The target is an Htaa domain-containing protein from Streptomyces.

Target sequence: MAAAVLAAVPMAGTSTALAPAGAGDPAPRTERTAAASPVGRWALKVSFEGRTYDSTVQFTPGGTAFIVGGGAGSWSRTGDGRFTFRIAEPVWGSQGDYLGRVSVDQSARLTGDTFTSSGVSRQYDADDVLVRSVQAHDTGTRS

Starting minibinder sequence: MKEITLEEAIKILKELKKKYPKRKIAVFFKEIDTNDFEMFAFTAEEALKKLEKVKEKYDIVIRKKDDGFIAIYVLPNPKKK

Here is the predicted structure of the unmutated complex.
Amino acid sequence: MAAAVLAAVPMAGTSTALAPAGAGDPAPRTERTAAASPVGRWALKVSFEGRTYDSTVQFTPGGTAFIVGGGAGSWSRTGDGRFTFRIAEPVWGSQGDYLGRVSVDQSARLTGDTFTSSGVSRQYDADDVLVRSVQAHDTGTRS
Amino acid sequence: MKEITLEEAIKILKELKKKYPKRKIAVFFKEIDTNDFEMFAFTAEEALKKLEKVKEKYDIVIRKKDDGFIAIYVLPNPKKK
């Protein structure tokens, strides 16, 4: 019952090998770009329904997002210090069977090496039927 | 996550089709012009059919997770001809 909403939070301890090989090569001006851009790797605290979960997200320069645990999506700048991100996460049963997906939509505000965000996570079952929506709030710390 | 060639991806999918024909994998496609993406839960056979359609129309880059989860990311090649 609780697994689908919890599946919106990637499992802790998943490998950092999800990072693209080229994302870690800083340009001479990365200090300024990193301060003004969500690009990079972030440790997340994801809060919904009175619970808090740990996660990790990486935003690439090309507008792709990756979550530890196998989720992927996109991000876009929407203003000074503002961006949105949208991520789909598959939900797997204990035998590796597909149980559905969670669609995460967040609007974020970047401040220095942190961001805060809020939005809606939507859970779909294996037949793509929407089964619930929850409001989620994230904080990210650059890692 | 590791970039692999189309040939490597096809080989992996053919092995999965043989060993685990009913198992679903997550396949993510990023749309070229809209910065949107879509996730499909495919069997290996379904993934092979989709890749055949996509490879004829787009230059694509394929990446695979290397931690034991089977997820294939089909991304537009940022360096177009």
């Amino acid at each position: 019952m609780a697994a689908a909403v919890l599946a919106a939070v990637p499992m802790a301890g998943t490998s950092t090998a999800l990072a693209p090989a080229g994302a870690g090569d800083p340009a001479p001006r990365t200090e300024r770009t990193a301060a003004a851009s969500p690009v990079g790797r972030w440790a997340l605290k994801v809060s919904f329904e009175g619970r808090t979960y740990d996660s990790t997200v990486q935003f690439t320069p090309g507008g792709t997002a990756f979550i530890v645990g196998g989720g992927a999506g996109s991000w876009s700048r929407t203003g000074d210090g503002r961006f949105t991100f949208r991520i789909a996460e598959p939900v797997w049963g204990s035998q590796g069977d597909y149980l559905g997906r969670v669609s995460v939509d967040q609007s974020a505000r970047l401040t220095g090496d942190t961001f805060t965000s809020s939005g809606v996570s939507r859970q779909y079952d294996a037949d793509d039927v929407l089964v619930r929506s929850v409001q989620a709030h994230d904080t990210g710390t650059r890692s | 996550m590791k970039e692999i060639t189309l040939e490597e991806a096809i080989k992996i999918l053919k092995e999965l089709k043989k060993k685990y024909p009913k198992r679903k994998i997550a396949v993510f496609f990023k749309e070229i012009d809209t910065n949107d993406f879509e996730m499909f839960a495919f069997t290996a056979e379904e993934a092979l059919k989709k890749l055949e359609k996509v490879k004829e129309k787009y230059d694509i880059v394929i990446r695979k997770k290397d931690d034991g989860f089977i997820a294939i990311y089909v991304l537009p090649n940022p360096k177009k001809k």

All structures and binding effects here are model predictions, and experiments might show something different.

Q: Trial 1 puts alanine in place of the binder's Arg63, a strand residue with no steady target contact. How does it compare with the starting design, the first baseline?

A: The two are about level by the score, so the baseline stays. The pose shifts, but Ala63 also makes no lasting contact, suggesting that the long side chain adds little here.

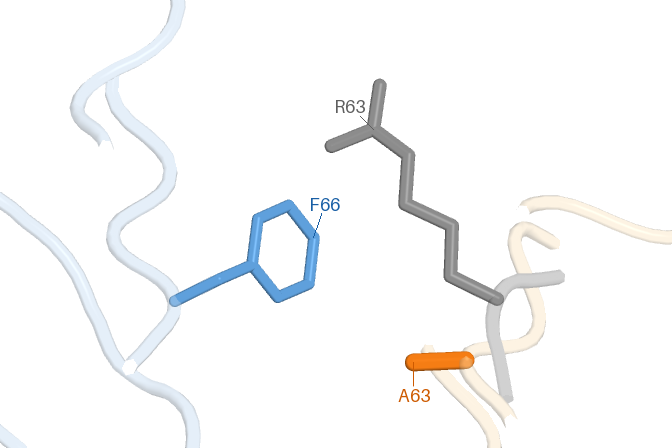
Alanine in place of Arg63 near target Phe66, with the old binder overlaid on the new pose, the old side chain gray, the new one orange and target residues blue. These views use one predicted model apiece and draw its polar contacts as dashes; some don't hold up in repeat predictions, and the text doesn't count them.

Q: Trial 2 puts tyrosine in place of the binder's Phe37, which rests on target Ala72, Gly73 and Ser74, and isoleucine in place of Val61, which has no steady contact. What happens?

A: The variant is far inferior by the score and is dropped. No reliable pose emerges, so contacts cannot explain why two modest edits cost so much.

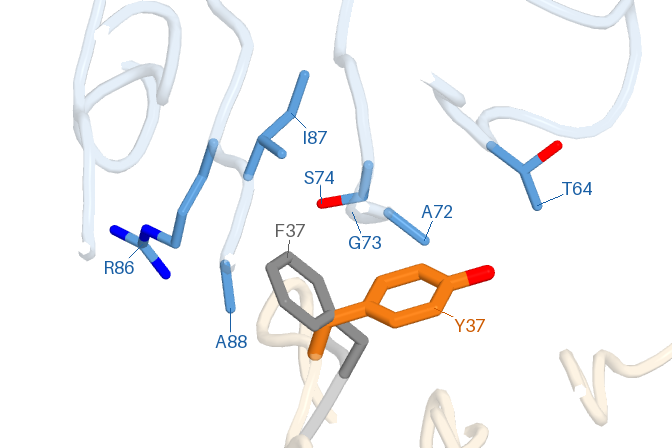
Tyrosine in place of Phe37, with target Ala72, Gly73, Ser74 and Arg86.

Q: Trial 3 puts valine in place of the binder's Ala26, which sits against target Pro90 and Trp92. It adds tryptophan in place of Lys64 and glutamine in place of Ile72, neither previously in steady contact. What is the result?

A: It underperforms badly in silico and is set aside. The model cannot place it confidently. Branched valine may crowd the two target rings, though the edits are not tested separately.

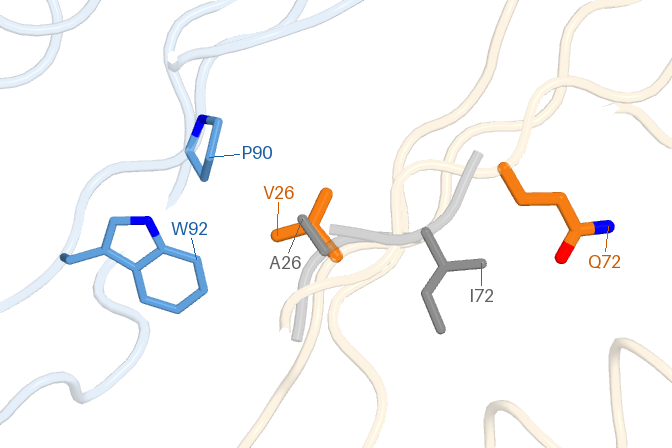
Valine in place of Ala26 and glutamine in place of Ile72, with target Pro90 and Trp92.

Q: Trial 4 again puts tryptophan in place of Lys64 and glutamine in place of Ile72, now with lysine in place of Met1, a binder loop residue touching target Phe66. How does it fare?

A: Predicted affinity rises, and this becomes the baseline. In a shifted pose, Lys1 and Gln72 both meet Phe66, while Trp64 grazes target Trp92. Binder Asp59 gains a hydrogen bond to target Thr64, and binder Asp36 loses its salt bridge to Arg86. No single edit can take credit, but the comparison casts suspicion on valine in trial 3.

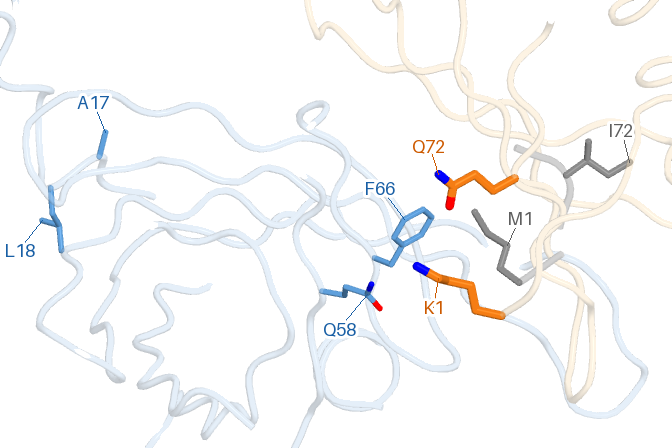
Lysine in place of Met1 and glutamine in place of Ile72, with target Gln58 and Phe66.

Q: Trial 5 puts leucine in place of both Phe28 and Phe37, and threonine in place of Asp59. Binder Phe28 covers target Gly71, Ala72, Ala88 and Pro90; Phe37 now lies on Gly73 and Arg86 through Ala88; Asp59 hydrogen-bonds to Thr64. What follows?

A: This is a much poorer predicted binder and is discarded. It has no dependable pose. Glycine and alanine leave a shallow surface that flat rings probably cover better than leucines, although the Asp59 edit may also matter.

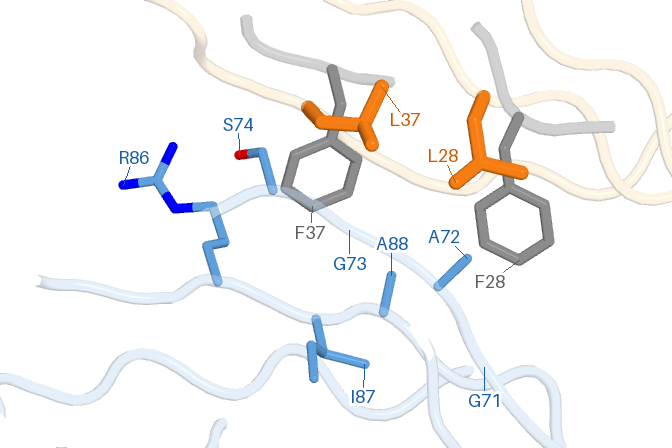
Leucines in place of Phe28 and Phe37, with target Gly71 through Ser74 and Ala88.

Q: Trial 6 puts glutamate in place of Arg23 and arginine in place of Lys24, binder loop residues touching target Gly96 and Tyr98 respectively. It also puts isoleucine in place of Phe37, over target Gly73. What is the effect?

A: Predicted affinity falls steeply, and the baseline stands. With no trustworthy pose, the cause is open: losing the ring at 37 is plausible, but so is reversing the charge at 23.

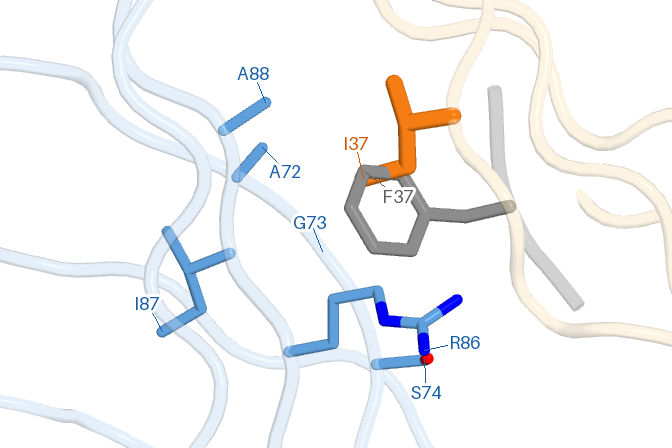
Isoleucine in place of Phe37, with target Gly73, Arg86, Ile87 and Ala88.

Q: Trial 7 puts serine in place of the binder's Lys30, which hydrogen-bonds to the backbone of target Gly62 and touches Gly63, Thr64 and Ser74. It also puts arginine in place of Gln72, which contacts target Phe66. Does the prediction move?

A: It hardly changes, and neither edit is kept. Ser30 hydrogen-bonds to Thr64, while Arg72 finds no steady partner. Binder Asp33 gains a backbone hydrogen bond with Gly62, perhaps offsetting the losses.

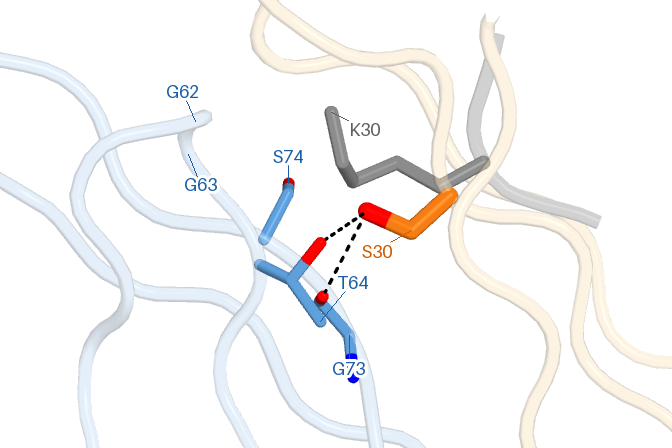
Serine in place of Lys30, with target Gly62, Gly63 and Thr64.

Q: Trial 8 puts lysine in place of the binder's Arg63, which now lies against target Gly70 and hydrogen-bonds to its backbone. What does that do?

A: It performs about equally in silico, leaving the baseline unchanged. Lys63 hydrogen-bonds to the backbones of target Gly70 and Gly71, so one long, positive donor apparently substitutes for another.

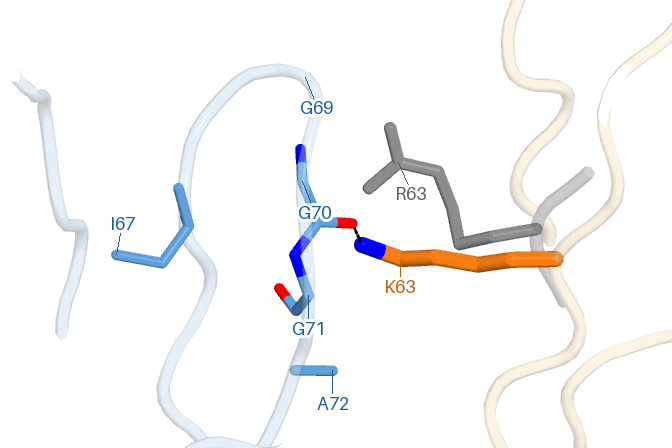
Lysine in place of Arg63, with target Gly69, Gly70 and Gly71.

Q: Trial 9 puts proline in place of the binder's Arg23, next to target Gly96, and glutamine in place of Ile70, which rests on target Phe66. What is expected?

A: The pair is expected to hurt greatly and is rejected. No convincing pose is found. Proline could distort the binder's loop, and glutamine gives up a nonpolar contact; either might be responsible.

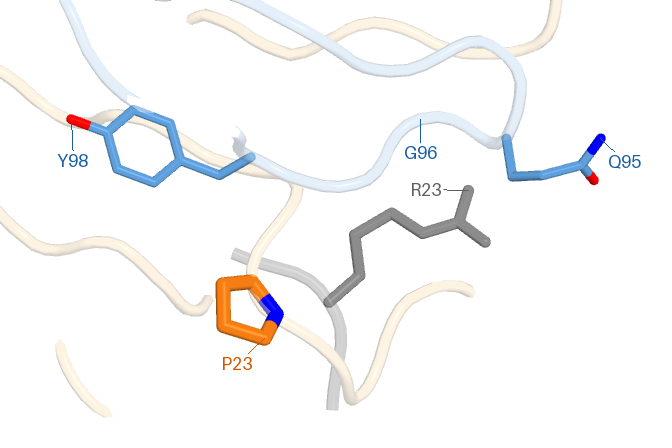
Proline in place of Arg23, overlaid on the earlier design's pose, with target Gln95, Gly96 and Tyr98.

Q: Trial 10 puts glutamate in place of the binder's Phe37, over target Gly73 and Arg86 through Ala88. It adds tryptophan in place of Met39, which reaches target Ala88, Pro90, Tyr98 and Arg101. How does this compare?

A: It is far inferior by the score and goes no further. The pose shifts, Glu37 hydrogen-bonds to target Ser74, and Trp39 keeps only Ala88 and Pro90. Binder Phe28 also leaves Gly71 and Ala88. The new polar contacts seem a poor trade for the lost packing.

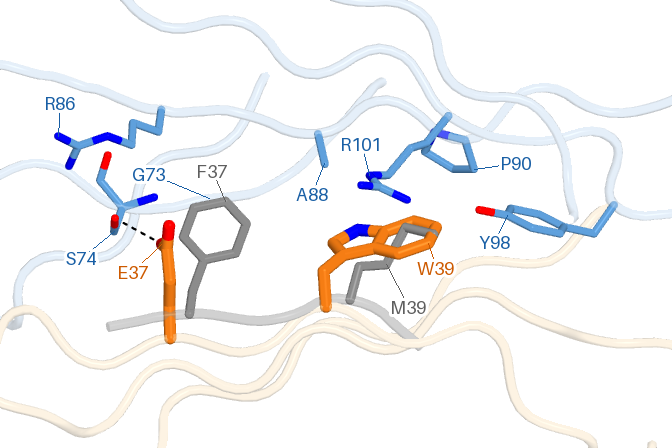
Glutamate in place of Phe37 and tryptophan in place of Met39, with target Ser74, Ala88, Pro90 and Tyr98.

Q: Trial 11 puts tyrosine in place of Phe28, proline in place of Val61 and arginine in place of Gln72. Binder Phe28 covers target Gly71, Ala72, Ala88 and Pro90; Val61 now touches target Phe66 and Ala72; Gln72 meets Phe66. What results?

A: The variant underperforms in silico, so the baseline holds. In a shifted pose, Tyr28 hydrogen-bonds to the backbones of target Ala72 and Ala88, Pro61 loses contact, and Arg72 only brushes Gly70 and Gly71. Proline lacks a backbone hydrogen-bond donor and may disturb its strand, though its effect is not isolated.

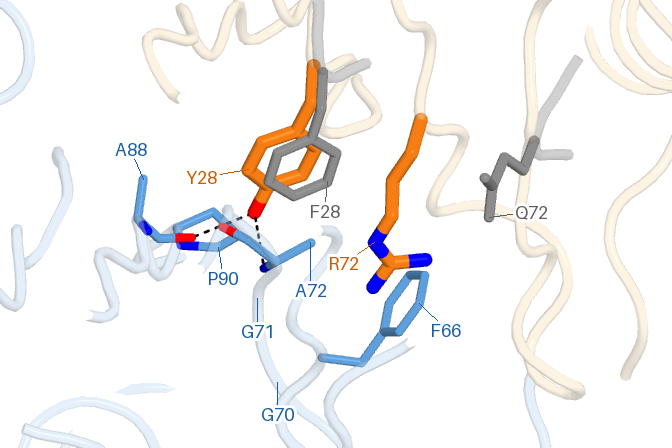
Tyrosine in place of Phe28 and arginine in place of Gln72, with target Phe66, Ala72 and Ala88 and the old binder overlaid on the new pose.

Q: Trial 12 returns to alanine in place of the binder's Arg63, which in this baseline hydrogen-bonds to the backbone of target Gly70. What happens this time?

A: It is a better predicted binder and becomes the baseline. Ala63 only skims target Gly70 and Trp92, but binder Gln72 now hydrogen-bonds to Gly70's backbone, Ile70 reaches Trp92, and Val74 meets Phe66. Removing a long side chain may let neighbors settle closer. The contrast with trial 1 suggests that this depends on the surrounding residues and pose.

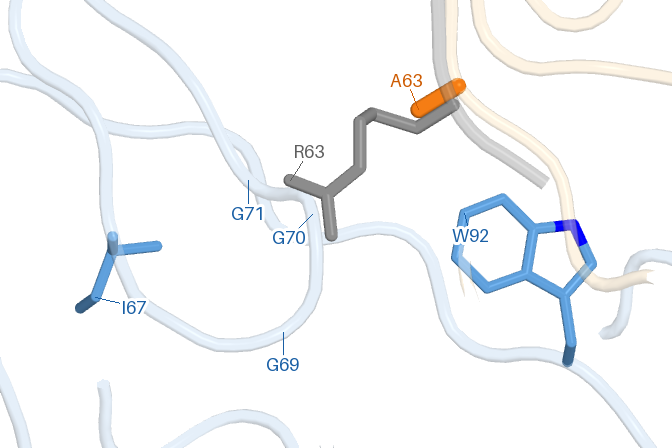
Alanine in place of Arg63, with target Gly70, Gly71 and Trp92.

Q: Trial 13 puts tyrosine in place of Phe37, phenylalanine in place of Met39 and threonine in place of Ile70. These binder residues touch, respectively, target Ala72 through Ser74; Ala88, Pro90, Tyr98 and Arg101; and Gly69 and Trp92. How does it fare?

A: Predicted affinity falls, and the edits are dropped. Tyr37 hydrogen-bonds to Ala88's backbone, but Phe39 and binder Phe28 both lose Pro90, and Thr70 loses Trp92. Reduced packing on those target rings is a likely cost.

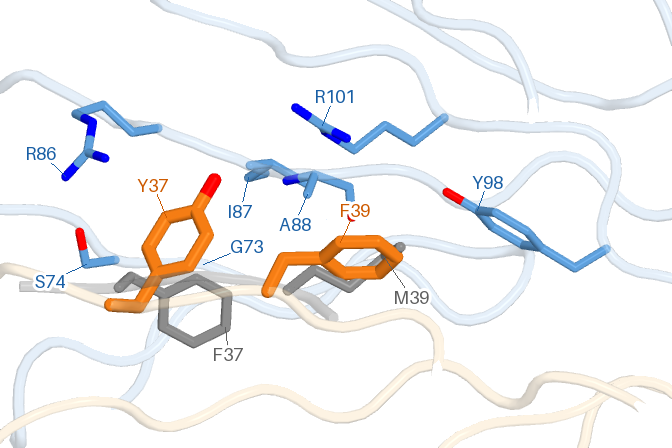
Tyrosine in place of Phe37 and phenylalanine in place of Met39, with target Gly73, Ala88, Tyr98 and Arg101.

Q: Trial 14 puts lysine in place of the binder's Glu3, which has no steady contact, and isoleucine in place of Val61, which touches target Phe66 and Ala72. What is the outcome?

A: It outperforms the baseline in silico and replaces it. Lys3 makes no steady contact, and Ile61 keeps valine's partners. Its extra carbon may fill that nonpolar spot more fully, but the charge change could also contribute. Isoleucine is evidently acceptable here, despite trial 2.

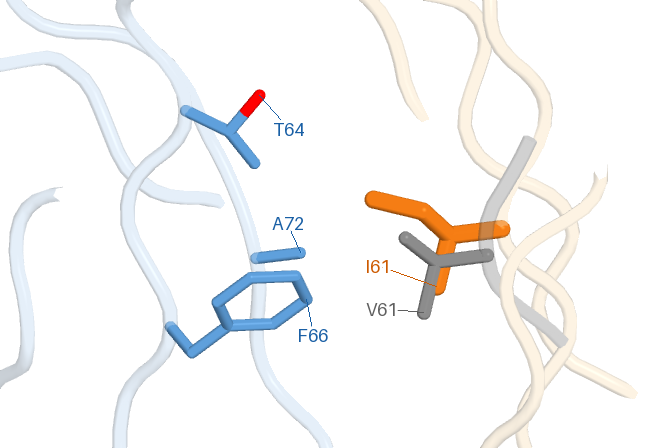
Isoleucine in place of Val61, with target Thr64, Phe66 and Ala72.

Q: Trial 15 puts arginine in place of the binder's Ala26, against target Pro90 and Trp92. What does the model predict?

A: The edit is expected to hurt severely and is not kept. No credible pose forms, probably because a long, charged side chain cannot fit where alanine's methyl group sits.

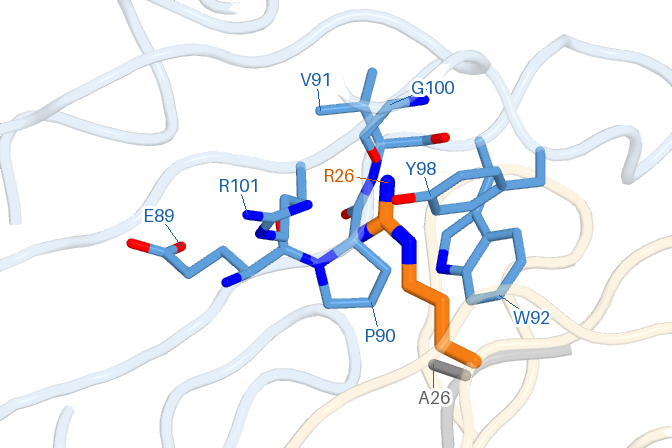
Arginine in place of Ala26, overlaid on the earlier design's pose, with target Pro90, Trp92 and Tyr98.

Q: Trial 16 puts aspartate in place of the binder's Glu31, which has no steady contact, and tyrosine in place of Phe37, on target Ala72 through Ser74. What changes?

A: Predicted affinity is about the same, so the baseline remains. Asp31 stays out of contact, while Tyr37 lies on target Thr64, Gly73 and Ser74 and makes a backbone hydrogen bond to Arg86. Tyrosine thus seems tolerable in this setting and need not explain the earlier losses by itself.

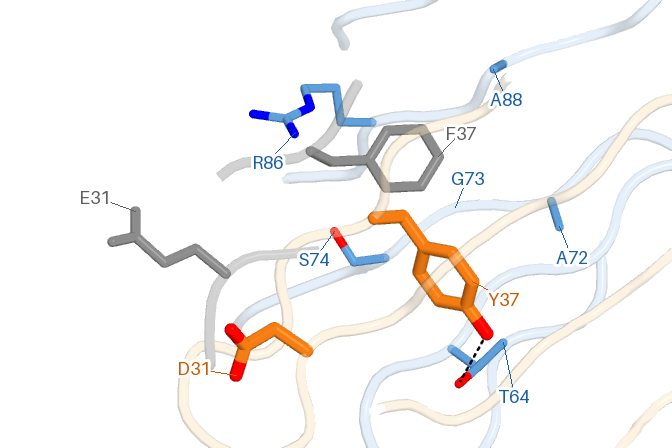
Tyrosine in place of Phe37 and aspartate in place of Glu31, with target Thr64, Gly73, Ser74 and Arg86.

Q: Trial 17 puts leucine in place of the binder's Ala26, again beside target Pro90 and Trp92. How does it do?

A: It is a far poorer predicted binder and is discarded. Leu26 touches Pro90 and Tyr98 but loses Trp92. Binder Phe28 and Met39 both leave Pro90, and Met39 also leaves Tyr98. Together with valine and arginine, this suggests that extra bulk here pries the surfaces apart.

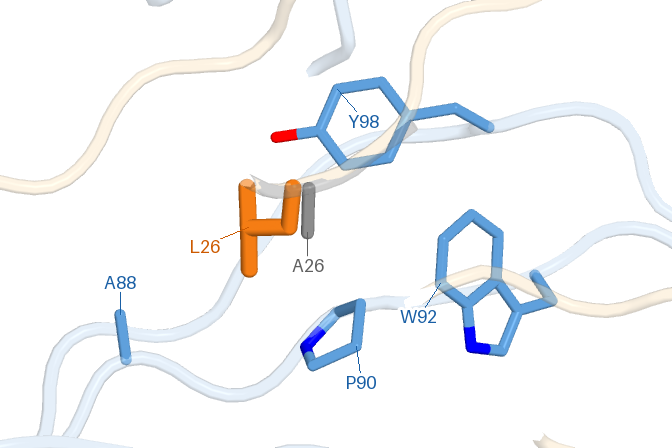
Leucine in place of Ala26, with target Pro90, Trp92 and Tyr98.

Q: Trial 18 puts leucine in place of the binder's Lys30, which hydrogen-bonds to the backbone of target Gly62 and touches Gly63 and Thr64. What is the effect?

A: The score barely moves, and the baseline is retained. Leu30 keeps only the Thr64 contact. As with serine, losing lysine's hydrogen bond appears affordable.

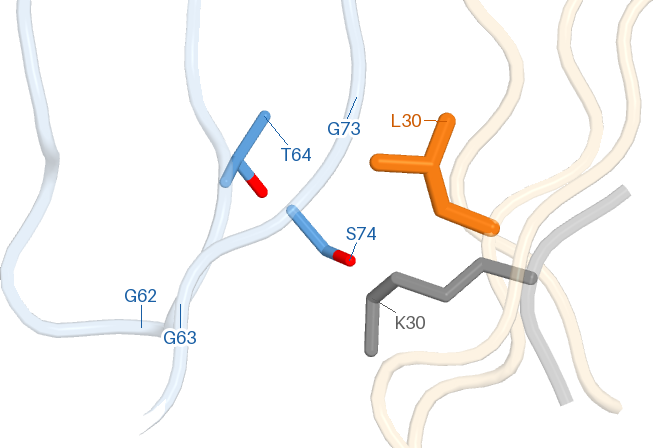
Leucine in place of Lys30, with target Gly62, Gly63 and Thr64.

The best design overall comes from trial 14 and is a far better predicted binder than the start, with a confidently modelled interface. It carries Lys1, Lys3, Ile61, Ala63, Trp64 and Gln72.

Final sequence: KKKITLEEAIKILKELKKKYPKRKIAVFFKEIDTNDFEMFAFTAEEALKKLEKVKEKYDIIIAWKDDGFIAQYVLPNPKKK

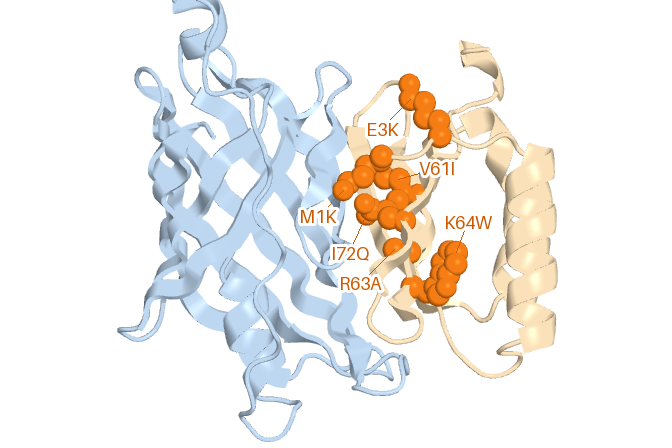
The whole final complex, with the target pale blue, the binder pale orange and side chains that differ from the start as orange spheres.

The predictions favor close packing over the target's glycine-rich strand surface and its Phe66, Pro90, Trp92 and Tyr98. At the center, they favor alanine at binder position 26, flat aromatic rings at 28 and 37, and flexible methionine at 39, although the evidence for the last three comes from combined edits. Around target Phe66 and Gly70, the preferred combination is nonpolar isoleucine at 61, small alanine at 63 and hydrogen-bonding glutamine at 72. Binder Asn35 supplies hydrogen bonds to target Ser74 through Ser76 but is never varied, while position 30 accepts quite different side chains.

Above all, the predictions argue against bulk at binder position 26. Less certainly, they disfavor nonaromatic residues at 28 and 37, rings at 39, proline at 23 or 61, polar residues at 70, and hydrogen bonds gained at the expense of central packing.